Target, the co-chaperone DjlA N-terminal domain-containing protein from Alphaproteobacteria: MARVQERIDMDKPTGSTVSPQEALIYAMVTLSAVDRQMTDRELRKIGDVVNTLPIFGGFDTDRLIAVAEACAAITREDDGLHAVLATIATSLPKKLHETAYALAVEVAAADLHVEQEELRFLELLRDVLDVDALTAAAIERGARARYRTL

Starting design, a 94-residue minibinder: SVIERFREELRRIEESDLGEEEKREALRELFEKTRAELRELRRKIREAGGGGSEEYRREAQEVIELMEELLIEIIRRLKELVEEEEEEEEEENQ

Co-folded model of the target and the binder:
């Protein structure tokens, strides 16, 4: 005679899927929202990406705030980082794994100061998405070159 | 130990005759059990100021790291199952 009381924490499965476009937004928002408030530069960068890159064709930009808020709510949970990583990993087709990493790195590069928690997220993201070290380094190097200042 | 039990369960799921959907469900359950255990371990460490030696904290941190590695491994297995299903659907549609 099994009781369901001990399964209360499993009613909200962490691996719930979102659209591929939403998963890309999750990767960018998680980087910005982990353990701190998102900067105006990061907000503008995410908005610019969603408004300009072909991968977001057909995405209703009026939904961006709602999608970002859903992601941020997960990241505020205890151990929410792994829950978001699970959602991203199970919602992205393989061909978009490098894209997700590149977009997360782009947001990090737009911020002139990268925190340790952001670096940890990037490390976990590339591990979960199987982005090999050479590809990850190339993506990081390219973003650094683009955002260098005088 | 809890980590050894969870790793044994992961191996059992992976080597089972379960269908892909059943494996995904089993992996999701293991993921949530592992997350729940990790949350509880972190809570206990925060609350255990009265007996916390440096050695205890180091040992507890090692367990945390092993649990986090397991979470990542489960995520990768879930991802691989989703990718295998997508590849099969693409082949059937061609």
């Amino acid at each position: 005679m099994a009781r369901v009381q001990e399964r209360i924490d499993m009613d909200k499965p962490t691996g719930s899927t979102v659209s591929p476009q939403e998963a890309l937004i999750y990767a960018m928002v998680t980087l910005s929202a982990v353990d701190r408030q998102m900067t105006d530069r990061e907000l503008r960068k995410i908005g610019d990406v969603v408004n300009t890159l072909p991968i977001f064709g057909g995405f209703d930009t009026d939904r961006l705030i709602a999608v970002a808020e859903a992601c941020a709510a997960i990241t505020r949970e205890d151990d929410g980082l792994h829950a978001v990583l699970a959602t991203i990993a199970t919602s992205l087709p393989k061909k978009l794994h490098e894209t997700a990493y590149a977009l997360a790195v782009e947001v990090a590069a737009a911020d002139l100061h990268v925190e340790q928690e952001e670096l940890r997220f990037l490390e976990l993201l590339r591990d979960v998405l199987d982005v090999d070290a050479l590809t990850a380094a190339a993506i990081e190097r390219g973003a650094r070159a683009r955002y260098r200042t005088l | 130990s809890v980590i050894e039990r969870f790793r044994e369960e992961l191996r059992r799921i992976e080597e089972s005759d379960l269908g892909e959907e059943e494996k995904r469900e089993a992996l999701r359950e293991l993921f949530e059990k592992t997350r729940a255990e990790l949350r509880e371990l972190r809570r206990k460490i925060r609350e255990a100021g009265g007996g916390g030696s440096e050695e205890y904290r180091r040992e507890a941190q090692e367990v945390i790291e092993l649990m986090e590695e397991l979470l990542i491994e489960i995520i990768r297995r879930l991802k691989e199952l989703v990718e295998e299903e997508e590849e099969e659907e693409e082949e059937e549609n061609q």

The site is a largely nonpolar helical surface formed by target His82, Ala83, Leu85, Ala86, Ala89, Leu124 and Val128. Around it lie the target's acidic Glu77–Asp79 loop and its charged Lys94, Arg120 and Asp127. The binder meets this surface with helices 2 and 3. All structures and binding outcomes here are computed rather than measured. Each step makes one binder mutation in the incumbent, the best design so far.

The first step, p.Glu85Met in helix 3, gives a far poorer predicted binder. Glu85 has no persistent contact with the target, yet the variant cannot be placed reliably. Contacts don't explain this, and the starting design remains the incumbent.

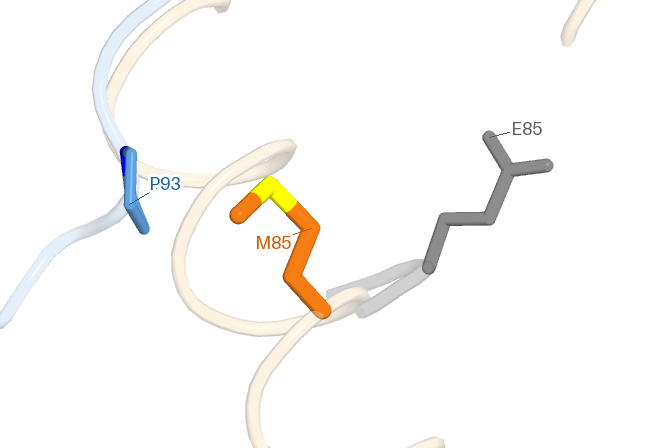
p.Glu85Met overlaid on the incumbent's pose near target Pro93, with the old side chain gray, the new one orange and target residues blue. These views use one predicted model apiece and draw its polar contacts as dashes; the discussion ignores those that don't recur across predictions.

With p.Glu68Tyr, also in helix 3, predicted binding is much poorer. Glu68 rests against target His82 and forms a salt bridge with target Arg120, while the tyrosine variant has no dependable binding mode. Losing the charge or adding a bulky ring could be responsible.

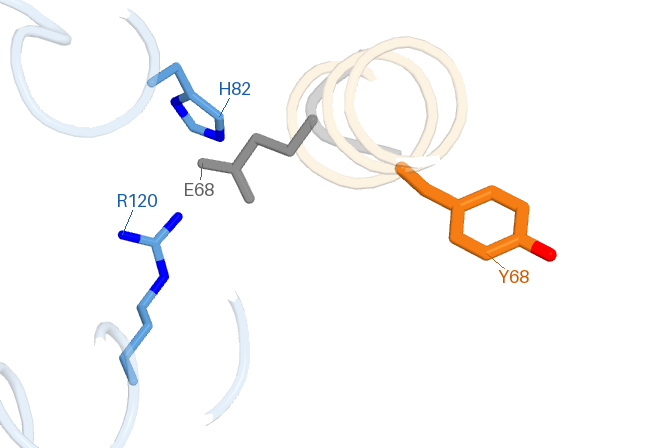
p.Glu68Tyr overlaid on the incumbent's pose, with target His82 and Arg120.

Next, p.Ile72Phe in helix 3 makes a far poorer predicted binder. Isoleucine touches target His82, Leu124 and Val128; phenylalanine trades Val128 for Leu85. The salt bridges from binder Glu68 to target Arg120 and from binder Arg76 to target Asp127 also disappear, suggesting that the ring shifts the helix.

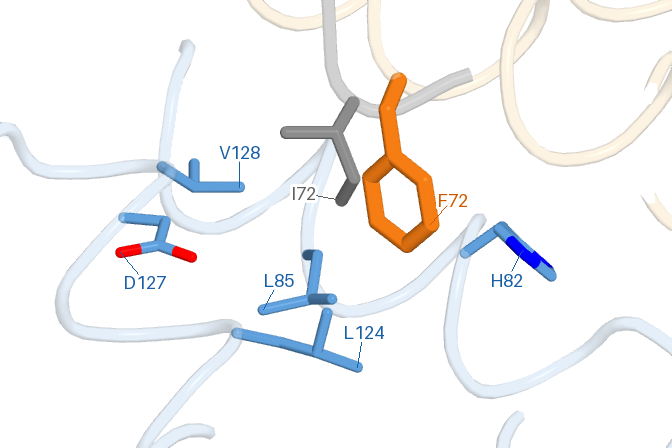
p.Ile72Phe with target His82, Leu85, Leu124, Asp127 and Val128.

In helix 2, p.Phe31Leu produces a much poorer predicted binder. Phe31 lies across target His82, Ala83 and Ala86, and with leucine the docking becomes uncertain. Small alanines leave a shallow surface, which a flat ring probably covers better than a branched chain.

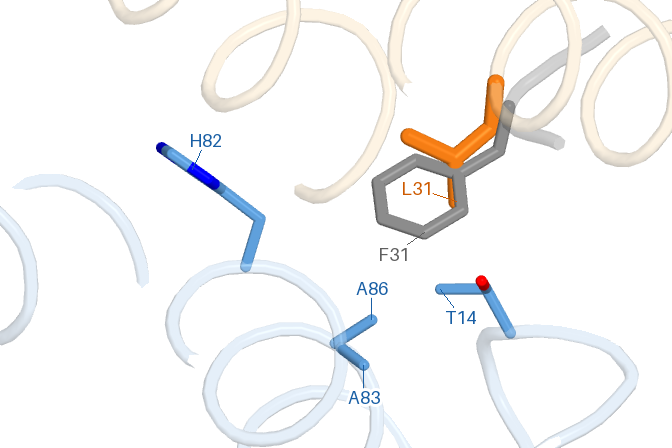
p.Phe31Leu with target Thr14, His82, Ala83 and Ala86.

The p.Arg35His variant, a turn along helix 2, is a poorer predicted binder. Arginine hydrogen-bonds to the backbone of target Asp78 and Asp79 and pairs with the latter's charge. Histidine, shorter and mostly neutral, touches and hydrogen-bonds to Asp79 alone. A new salt bridge from binder Arg46 to target Asp78 apparently cannot compensate.

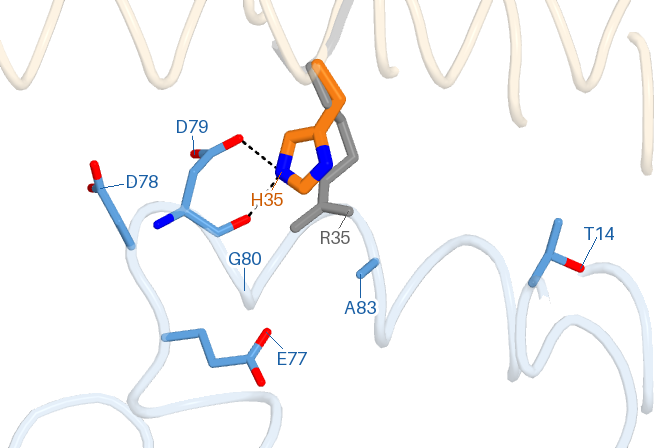
p.Arg35His with target Thr14, Glu77, Asp78, Asp79, Gly80 and Ala83.

Returning to position 31, p.Phe31Ser yields a far poorer predicted binder. Without the ring against target His82, Ala83 and Ala86, no trustworthy complex emerges. Serine is small and polar, but since nonpolar leucine also fares badly, shape likely matters as well as hydrophobicity.

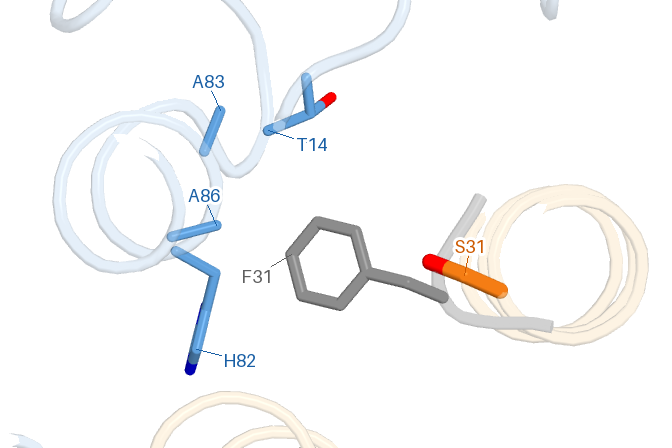
p.Phe31Ser overlaid on the incumbent's pose, with target Thr14, His82, Ala83 and Ala86.

The helix 3 mutation p.Ile75Tyr leaves predicted binding much poorer. Ile75 nestles among target Leu85, Ala86 and Val128, whereas the variant's placement is unresolved. A long ring with a polar tip may not fit this nonpolar patch.

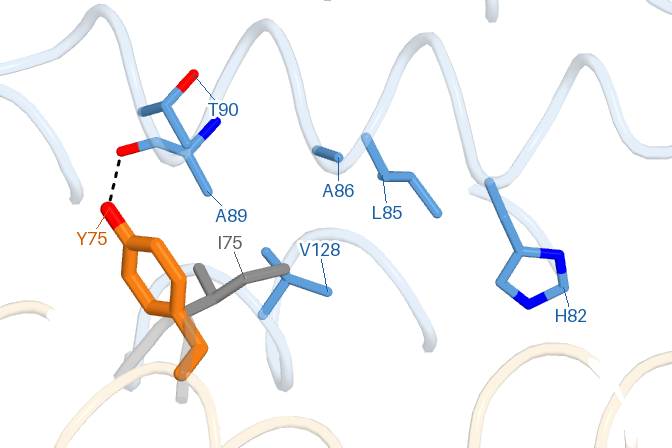
p.Ile75Tyr with target His82, Leu85, Ala86, Ala89, Thr90 and Val128.

At the same position, p.Ile75Gln is a far poorer predicted binder too. It has no well-defined docking. Putting an amide against target Leu85, Ala86 and Val128 would presumably strip it of water while offering little hydrogen bonding in return.

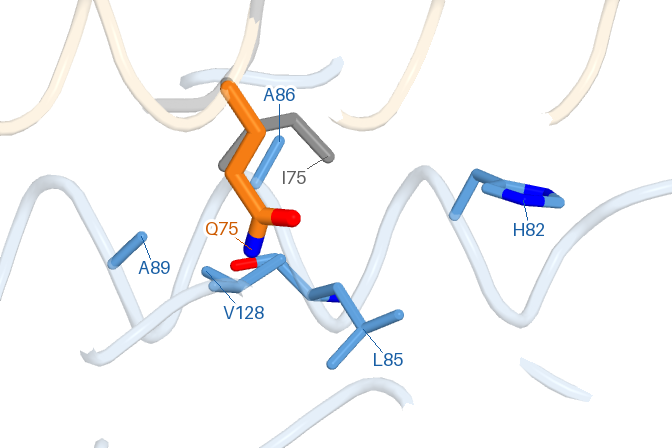
p.Ile75Gln overlaid on the incumbent's pose, with target His82, Leu85, Ala86, Ala89 and Val128.

Reversing a helix 2 charge with p.Glu32Lys gives a poorer predicted binder. Glutamate leans on target Thr14, while lysine finds no lasting partner. That loss may be the cost, even though binder Arg42 no longer sits near the like charge of target Arg120.

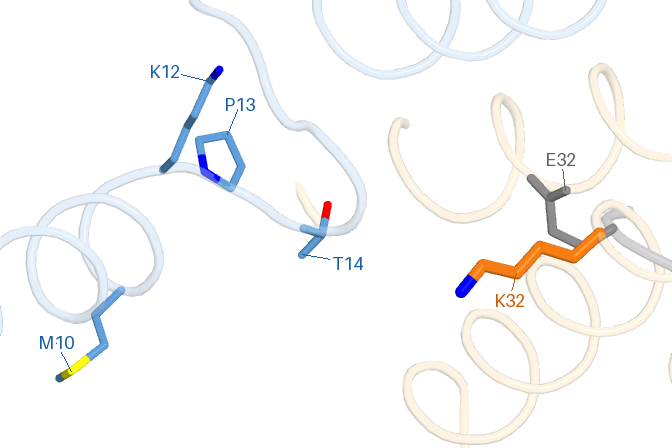
p.Glu32Lys with target Met10, Lys12, Pro13 and Thr14.

Also in helix 2, p.Arg28Met gives a better predicted binder and becomes the incumbent. Arginine only grazes target Gly15, Ser16 and Thr90, and methionine makes no consistent contact. Elsewhere, binder Ile75 gains contact with target His82, and binder Arg42 is no longer close to target Arg120. The benefit may therefore be indirect, although that like-charge pair also vanishes in some poorer variants, so removing it is not enough.

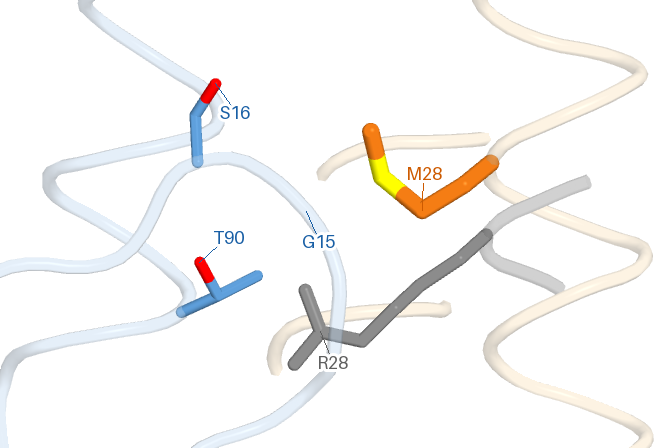
p.Arg28Met with target Gly15, Ser16 and Thr90.

On that background, p.Glu83Asp in helix 3 makes a better predicted binder, so the incumbent now carries Met28 and Asp83. Either acid sits against target Lys94. The main difference is at binder Lys79, which leaves target Val128 and Leu129 and hydrogen-bonds to target His97 and the backbone of Ala89 and Leu92. The shorter acid may let that lysine settle among these acceptors. Binder Ile75 meanwhile gives up its contact with target His82.

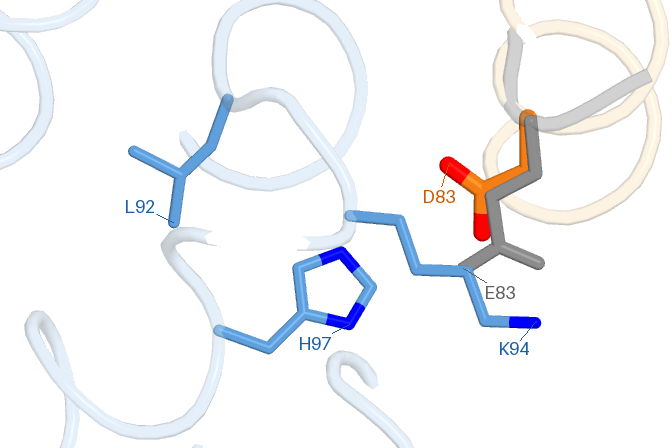
p.Glu83Asp with target Leu92, Lys94 and His97.

Predicted binding is far poorer after p.Arg24Leu in helix 2. Arg24 has no regular partner on the target, yet the variant lacks a reliable bound arrangement. The contacts offer no explanation.

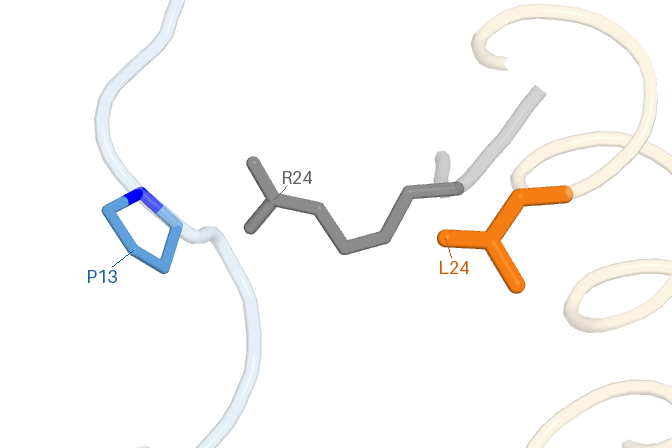
p.Arg24Leu overlaid on the incumbent's pose, with target Pro13.

The p.Ile75Met step produces a poorer predicted binder. Methionine still meets target Leu85, Ala86 and Val128, but binder Phe31 loses target Ala83, binder Ile72 loses target His82, and binder Arg35 loses the incumbent's salt bridge to target Glu77. Despite some new contacts at the rim, the longer chain seems to unsettle its neighbors.

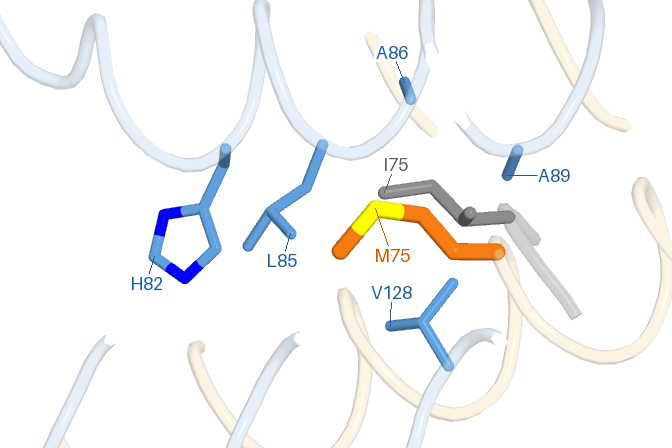
p.Ile75Met with target His82, Leu85, Ala86, Ala89 and Val128.

A turn earlier in helix 3, p.Leu71Phe results in a much poorer predicted binder. Leu71 abuts target His82, and the phenylalanine variant cannot be positioned with confidence. With binder Phe31, Glu68 and Ile72 also around that histidine, there may be no room for another ring.

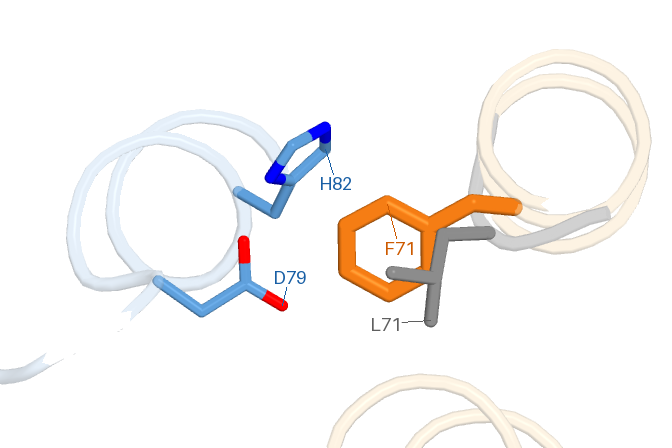
p.Leu71Phe with target Asp79 and His82.

With p.Arg42Glu in helix 2, the design is a far poorer predicted binder. The incumbent's Arg42 forms a salt bridge with target Asp79, whereas glutamate holds no contact and is probably repelled by the acidic loop. The bridge from binder Arg35 to target Glu77 goes as well.

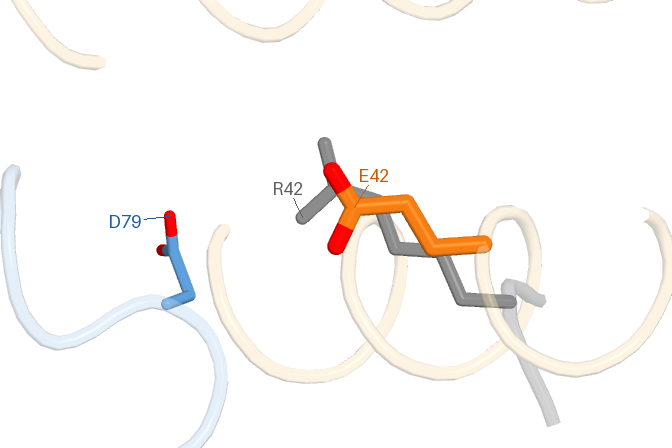
p.Arg42Glu with target Asp79.

Predicted binding is essentially unchanged by p.Ile75Val, and the incumbent keeps isoleucine. Valine, likewise branched at the beta carbon, preserves the packing on target Leu85, Ala86 and Val128. Salt bridges from binder Arg35 to target Asp79 and from binder Glu68 to target Arg120 are lost, perhaps offset by binder Leu38 and Leu71 reaching target Asp79.

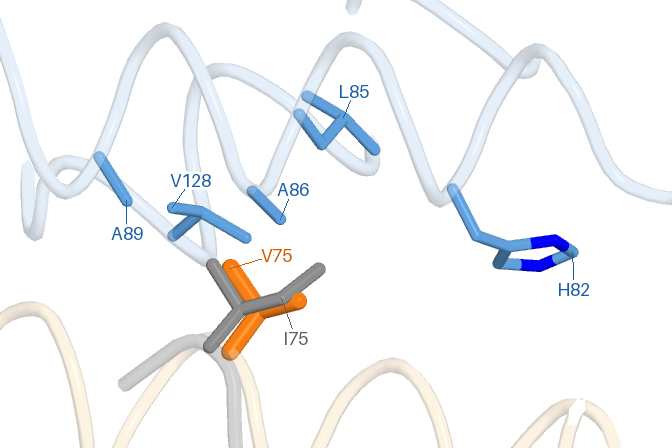
p.Ile75Val with target His82, Leu85, Ala86, Ala89 and Val128.

Shortening a helix 3 side chain with p.Leu78Ala makes a much poorer predicted binder. Leucine touches target Thr90, which alanine does not reach, and binder Lys79 loses its hydrogen bond to target Ala89 and its packing against His97. The leucine may brace this end of the interface.

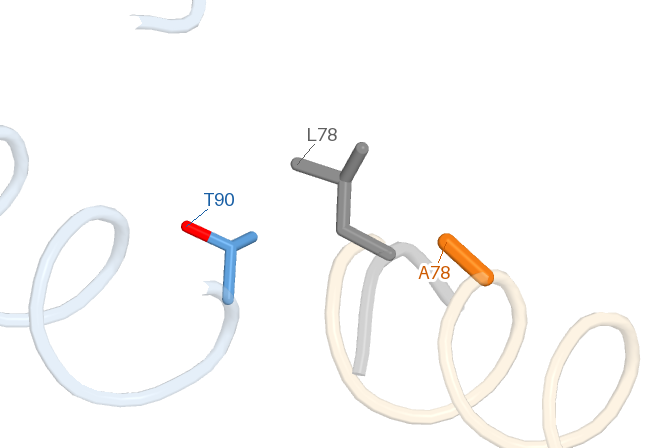
p.Leu78Ala with target Thr90.

The p.Ile75Trp variant is a far poorer predicted binder. Isoleucine's fit against target Leu85, Ala86 and Val128 gives way to an uncertain complex. As with tyrosine, excess bulk is the likely cause.

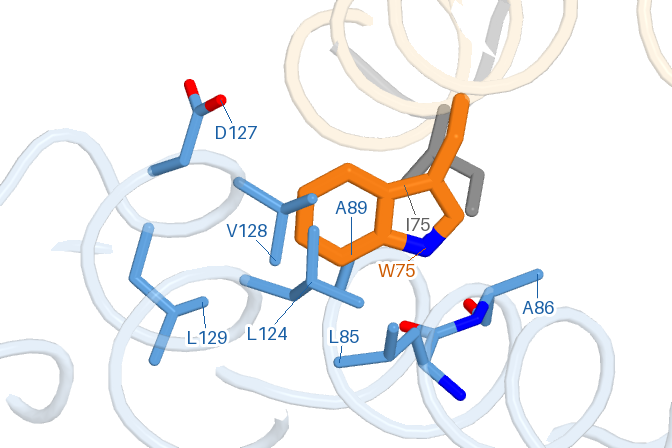
p.Ile75Trp overlaid on the incumbent's pose, with target Leu85, Ala86, Ala89, Leu124, Asp127, Val128 and Leu129.

The best design overall carries p.Arg28Met and p.Glu83Asp, has a confidently modelled interface, and is a far better predicted binder than the start: SVIERFREELRRIEESDLGEEEKREALMELFEKTRAELRELRRKIREAGGGGSEEYRREAQEVIELMEELLIEIIRRLKELVDEEEEEEEEENQ

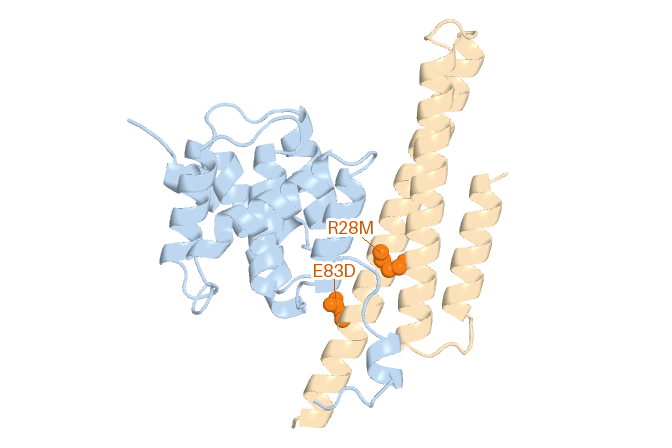
The whole final complex, with the target pale blue, the binder pale orange, and binder Met28 and Asp83 as orange spheres.

For this target, the predictions favor a closely fitted nonpolar center: binder Phe31 over target His82, Ala83 and Ala86, with aliphatic binder Leu71 and Ile72 beside it and Leu78 reaching target Thr90. Binder position 75 prefers a compact, beta-branched side chain against target Leu85, Ala86 and Val128. Isoleucine and valine are comparable there, methionine is poorer, and glutamine, tyrosine and tryptophan are far poorer.

Around that center, they favor complementary charges: binder Arg35 and Arg42 facing the target's acidic loop, and binder Glu68 facing target Arg120. Binder Asp83 is preferred beside target Lys94, accompanied by hydrogen bonds from binder Lys79, while binder positions 28 and 32 do better with methionine and glutamate than with the basic residues compared. The predictions argue against adding rings at binder positions 68, 71, 72 or 75, shrinking 31 or 78, or placing an acid at 42. Binder Arg24 and Glu85 also deserve caution, since nonpolar replacements sharply reduce predicted binding even though neither steadily contacts the target.